The site on this HMG box domain-containing protein from Diversispora epigaea poses a problem of mixed chemistry. Its helices and loops place greasy side chains beside charged and polar ones, so a binder has to cover nonpolar surface without stranding groups that need hydrogen bonds. Every structure and outcome here is computed, and none is measured.

Target sequence: MNSFDTLLANINRNNIHPPPEIEEVLNFFNSKKPMRDYNRCHTYKIFRYSVAKECKRIGEFNAILIGRTTNHLWNTSTSQEKAEYFNLAQRLYKKNKIYPTRRSSERKSITTVI

Starting nanobody: QVQLQESGGGLVQAGDSLRLSCAASGRSISDYVMGWFRQAPGKEREFVAASGTSTYYADSVKGRFTISRNNAKNTVYLQMNSLKPEDTAVYYCVAKSPSDDGGKFYPVGSAYWGQGTQVTVSS

Numbering runs sequentially along each chain, without an antibody scheme. All replacements are in the binder, and each round modifies and is compared with the best design so far.

## Round 1

Problem: What do D101->S + Y106->F in CDR3 do to the starting design?

Solution: The variant is predicted to bind more tightly and becomes the best design so far. Binder D101 hydrogen-bonded to target S3, and serine keeps a link through a backbone hydrogen bond. Binder Y106 lay against target T6, L7 and E60, hydrogen-bonding to E60, whereas phenylalanine only grazes target I58 and G59. These thinner contacts do not explain the gain.

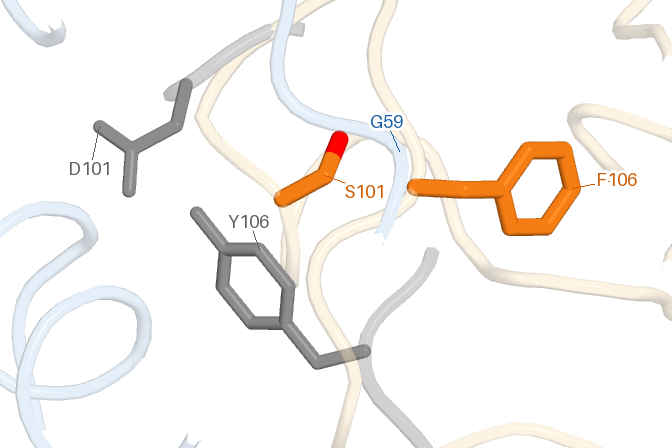
Y106->F + D101->S near target G59, with old side chains gray, new ones orange and target residues blue. In every panel, a dashed line is a polar contact in that particular model; the text follows the consensus of the predictions, so the two can differ.

## Round 2

Problem: How does A58->P in CDR2 + V108->A in CDR3 fare?

Solution: The prediction hardly moves, and neither replacement is kept. Proline loses alanine's faint touch on target F61, while binder position 108 trades contact with target N10 for T6.

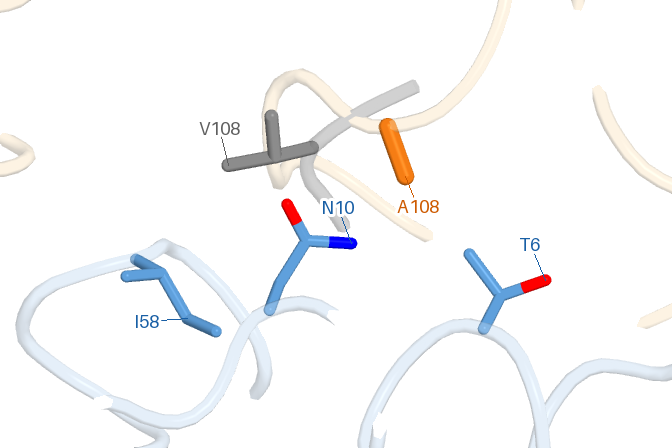
V108->A with target T6, N10 and I58.

## Round 3

Problem: What follows from F105->W in CDR3?

Solution: Predicted binding is about the same, so F105 stays. Phenylalanine rested on target E60 and F61, while tryptophan just brushes G59 and E60. The larger ring seems tolerated without adding useful packing.

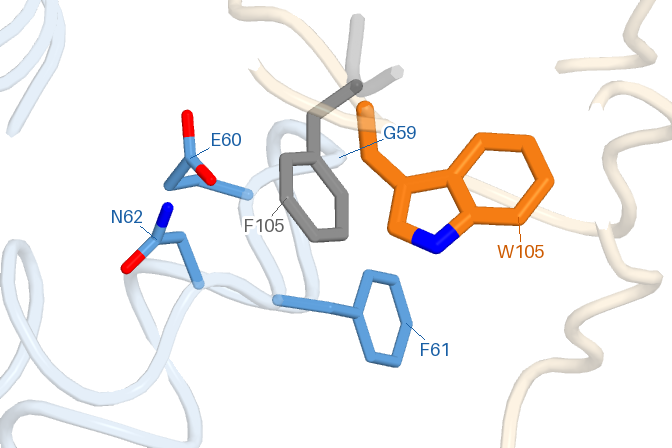
F105->W with target G59, E60, F61 and N62.

## Round 4

Problem: What is the effect of F105->M + V108->E in CDR3?

Solution: This pair comes out behind in the prediction and is dropped. Methionine only skims target I58, G59 and E60, and glutamate loosens valine's contact with target N10. Target F61 loses both binder F105 and Y56, which may be the cost, though neither replacement can be blamed alone.

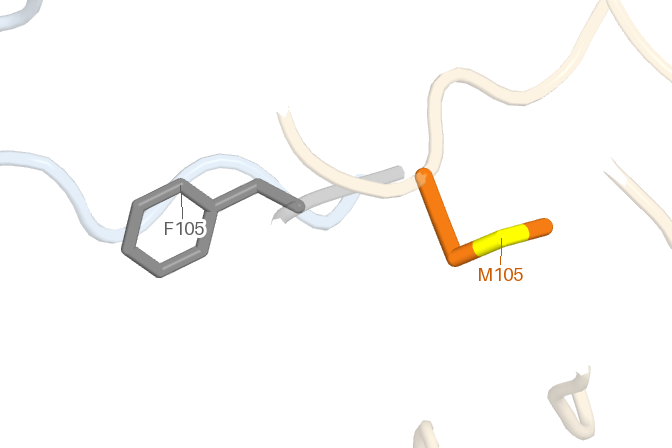
F105->M, with no target residue close enough to be drawn.

## Round 5

Problem: Where do Y56->F + D59->Y in CDR2 + F106->L in CDR3 leave the design?

Solution: It is predicted to bind more weakly, and all three are discarded. Binder position 56 slackens its hold on target F61, and position 59 makes no lasting contact either way. Leucine meets target T6 in place of I58 and G59. Losing the ring at 106 is one possible cause.

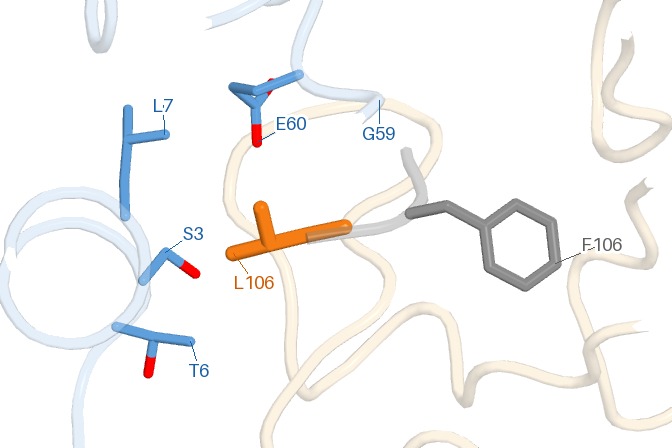
F106->L with target S3, T6, L7, G59 and E60.

## Round 6

Problem: What happens with F105->K in CDR3?

Solution: Weaker binding is predicted, so F105 remains. The binder shifts, and lysine lightly touches target M1 instead of lying against E60 and F61. It forms no salt bridge with E60, and a flexible, charged chain is probably a poor substitute for a flat ring here.

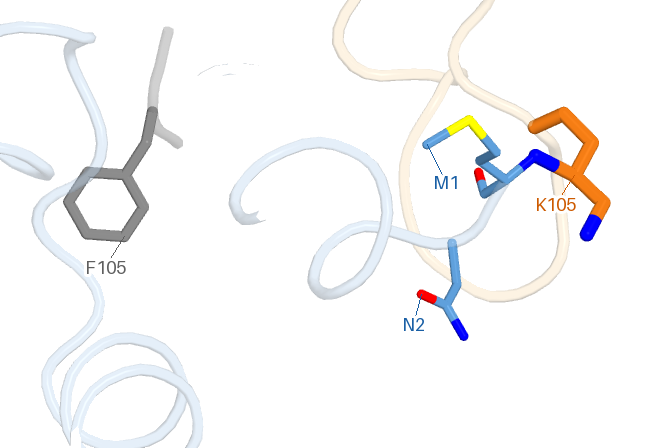
F105->K with target M1 and N2.

## Round 7

Problem: How does the design respond to P98->T + F106->R in CDR3?

Solution: It comes out far behind in the prediction, and the pair is rejected. Binder P98 had no stable contact, and F106 sat at the edge of target I58 and G59. The variant cannot be placed reliably, so its contacts are unknown. A looser loop or a charge near greasy surface could be responsible.

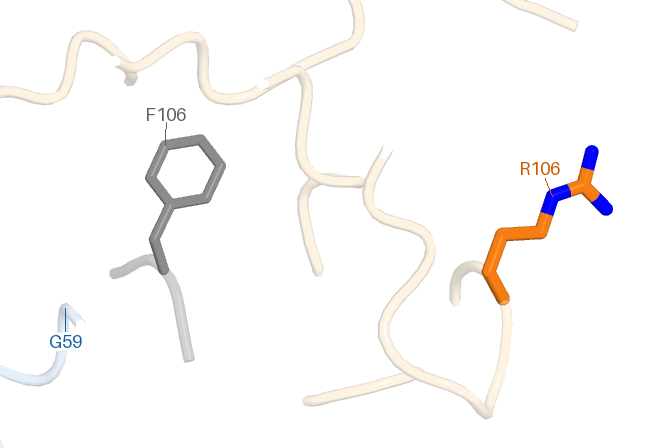
F106->R near target G59, with the variant laid onto the earlier pose.

## Round 8

Problem: What does G102->L in CDR3 do?

Solution: The prediction is essentially level, and G102 is retained. Glycine's slight contact with target S3 gives way to a backbone hydrogen bond with target N62, to no net benefit.

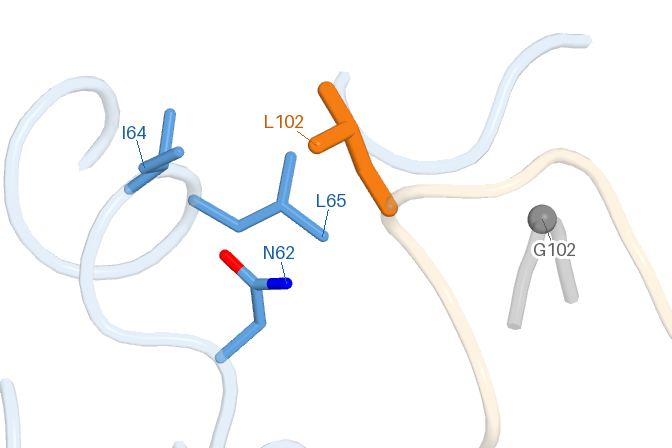
G102->L with target N62, I64 and L65.

## Round 9

Problem: What comes of Y56->I in CDR2 + F106->Q in CDR3?

Solution: The variant is predicted to bind far more weakly and is set aside. It removes the binder ring against target F61 and the one beside target I58 and G59. No trustworthy pose emerges, and either loss could matter.

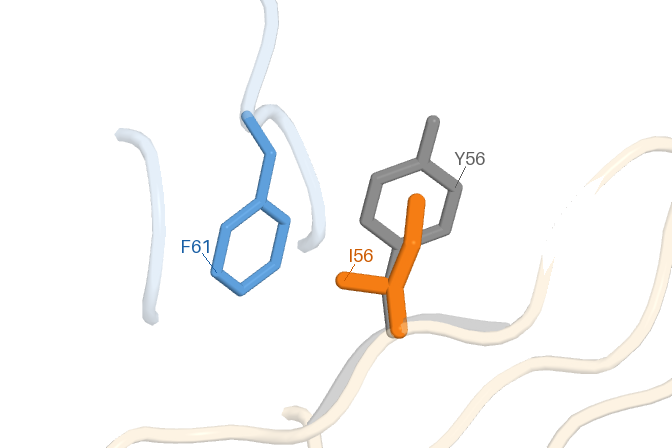
Y56->I near target F61, with the variant laid onto the earlier pose.

## Round 10

Problem: How does F106->H in CDR3 compare?

Solution: Histidine comes out behind in the prediction, so F106 stays. It contacts target T6 and hydrogen-bonds to E60, where phenylalanine only grazed I58 and G59. The added contacts do not explain the loss, but this position may prefer a larger, less polar ring.

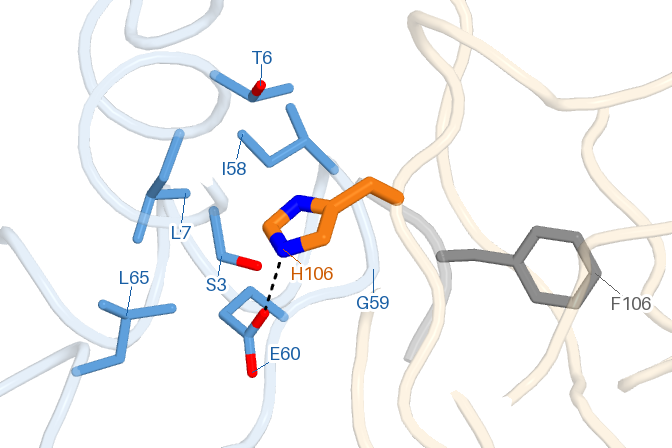
F106->H with target S3, T6, L7, I58, G59, E60 and L65.

## Round 11

Problem: What is the result of V108->Y in CDR3?

Solution: Predicted binding changes little, and valine is kept. Tyrosine preserves the contact with target N10 and also reaches I58, so there appears to be room for bulk but no reward for it.

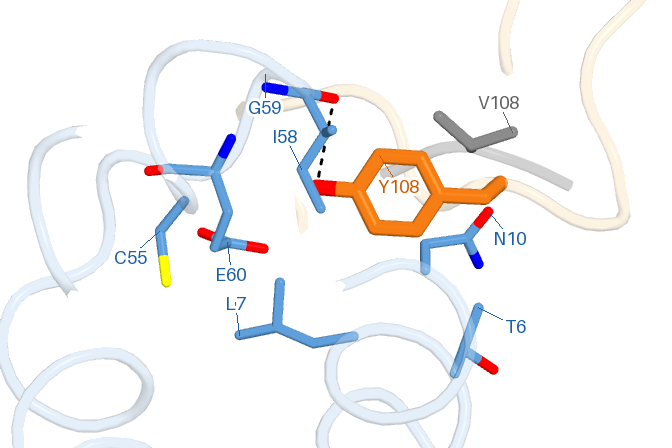
V108->Y with target T6, L7, N10, C55, I58, G59 and E60.

## Round 12

Problem: How do D100->S + S101->D + F106->Y in CDR3 turn out?

Solution: They roughly tie in the prediction and are not adopted. Binder position 100 still lacks a steady partner. Aspartate hydrogen-bonds to target S3, including its backbone, tyrosine moves against target S3 and T6, and binder K104 gains contact with target E60. Since this undoes round 1 at no clear cost, the starting residues seem acceptable alongside S100.

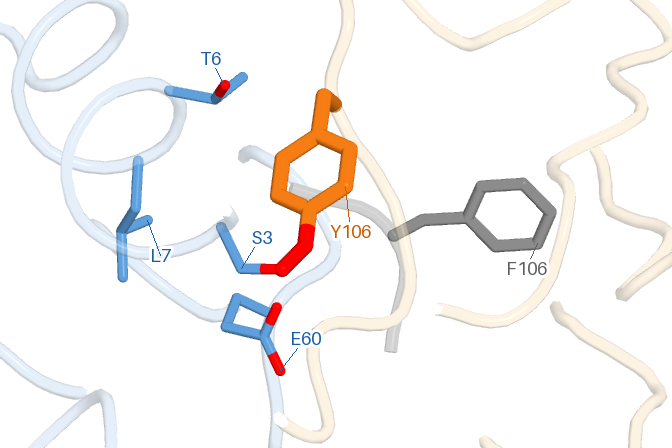
F106->Y with target S3, T6, L7 and E60.

## Round 13

Problem: What does P107->G in CDR3 do to the best design so far?

Solution: It makes no clear difference to the prediction, so proline remains. Light contacts with target T6 and I58 become equally light ones with S3 and T6.

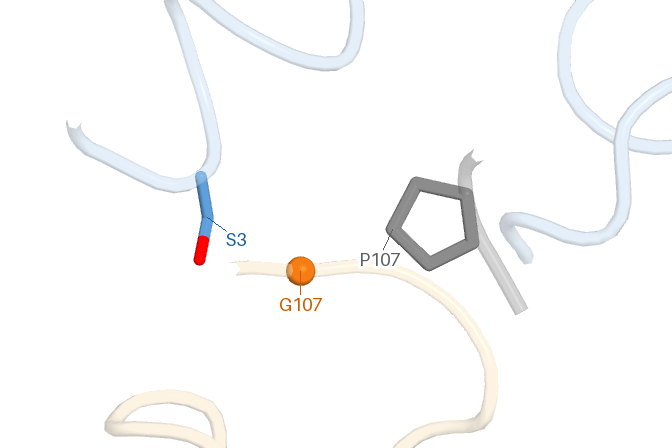
P107->G near target S3.

## Round 14

Problem: What is the effect of S97->E + G103->S + K104->L in CDR3?

Solution: The trio comes out ahead in the prediction and is carried forward. None of the old residues had a steady target contact, nor does E97. Binder S103 now hydrogen-bonds to target E60, and L104 brushes G59, E60 and F61. Binder S101 also gains a backbone hydrogen bond with target N62, and F105 meets target T6 and N10. A hydroxyl suits E60's carboxylate, but the credit cannot be divided.

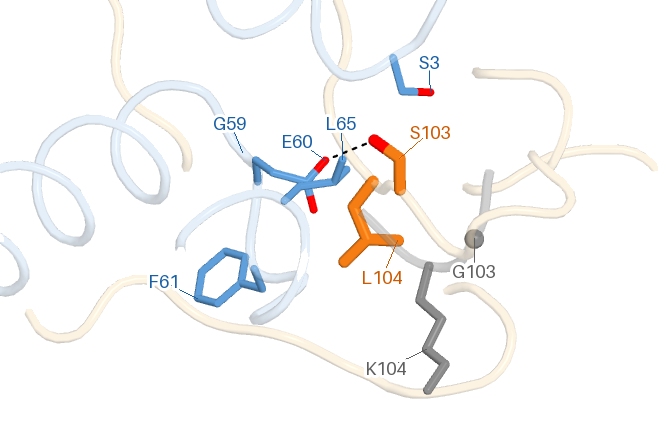
G103->S + K104->L with target S3, G59, E60, F61 and L65.

## Round 15

Problem: What does P107->G do in this altered CDR3?

Solution: The design is predicted to bind far more tightly and becomes the best design so far. Proline leaned on target T6, whereas glycine makes a backbone hydrogen bond to it. Binder F106 gains a backbone hydrogen bond with target S3 and contact with T6. Binder F105 leaves target T6 and N10 for G59, and binder S101 releases target N62.

Glycine has the backbone NH and flexibility that proline lacks, which may let the loop settle against the helix. Given round 13, the benefit apparently depends on the round 14 replacements.

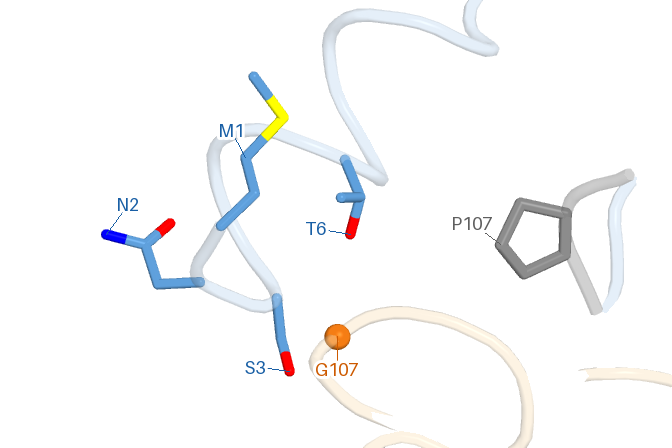
P107->G with target M1, N2, S3 and T6.

## Round 16

Problem: What follows from Y56->F in CDR2 + S99->G in CDR3?

Solution: Predicted binding stays about level, and neither is kept. Phenylalanine lies against target F61 as tyrosine did, suggesting that the hydroxyl is dispensable. Binder position 99 loses its faint contact with target S3, and binder G107 loses its hydrogen bond to target T6, so that bond alone may not explain round 15.

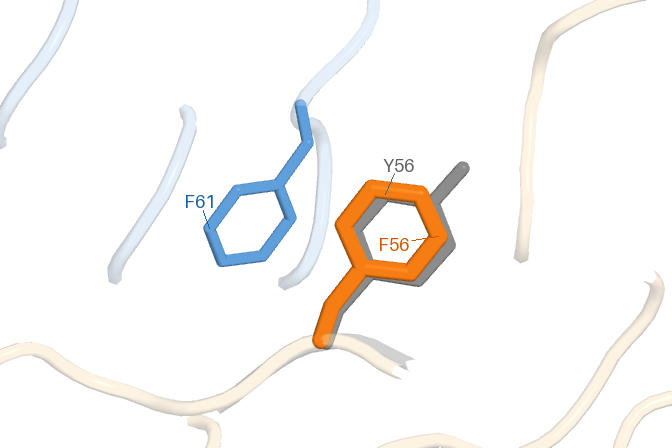
Y56->F with target F61.

## What this target wants from a binder

The best design overall comes from round 15 and carries S97->E + D101->S + G103->S + K104->L + Y106->F + P107->G. It is predicted to bind far more tightly than the start, with a confidently modelled interface.

Final nanobody: QVQLQESGGGLVQAGDSLRLSCAASGRSISDYVMGWFRQAPGKEREFVAASGTSTYYADSVKGRFTISRNNAKNTVYLQMNSLKPEDTAVYYCVAKEPSDSGSLFFGVGSAYWGQGTQVTVSS

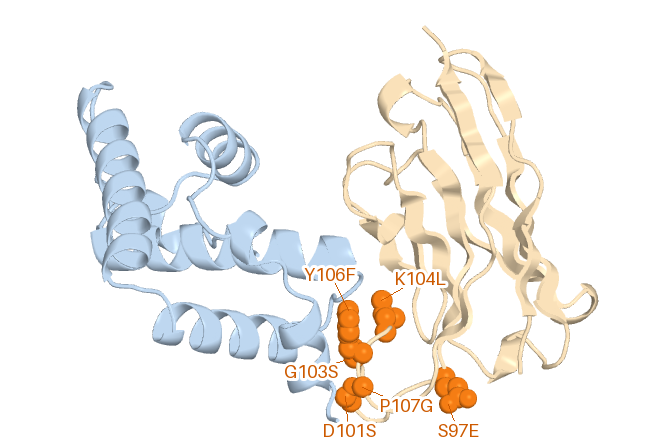
The final complex, with the target pale blue, the binder pale orange and side chains that differ from the start as orange spheres.

The framework, never varied here, supplies a modelled anchor. Binder F37 covers target I58, and F47 covers target G59 and F61. Binder R45 and F47 make backbone hydrogen bonds with target R57. Binder E44 forms a salt bridge with that arginine and hydrogen-bonds to target N12 and N15, despite the like charge of target E54 nearby.

In the loops, the predictions favor aromatic rings at binder position 56, against target F61, at 105, beside G59, and at 106, where phenylalanine finally spans T6, L7, N10, I58 and E60. They favor small hydrogen-bonding residues at binder 101 and 103, facing target S3 and E60, and glycine at 107 when E97, S103 and L104 are present.

They disfavor lysine at binder 105 and histidine at 106. Nonaromatic residues at 56 or 106 also look risky, although these were tried only in combinations, and extra bulk at 102, 105 or 108 brings no predicted gain.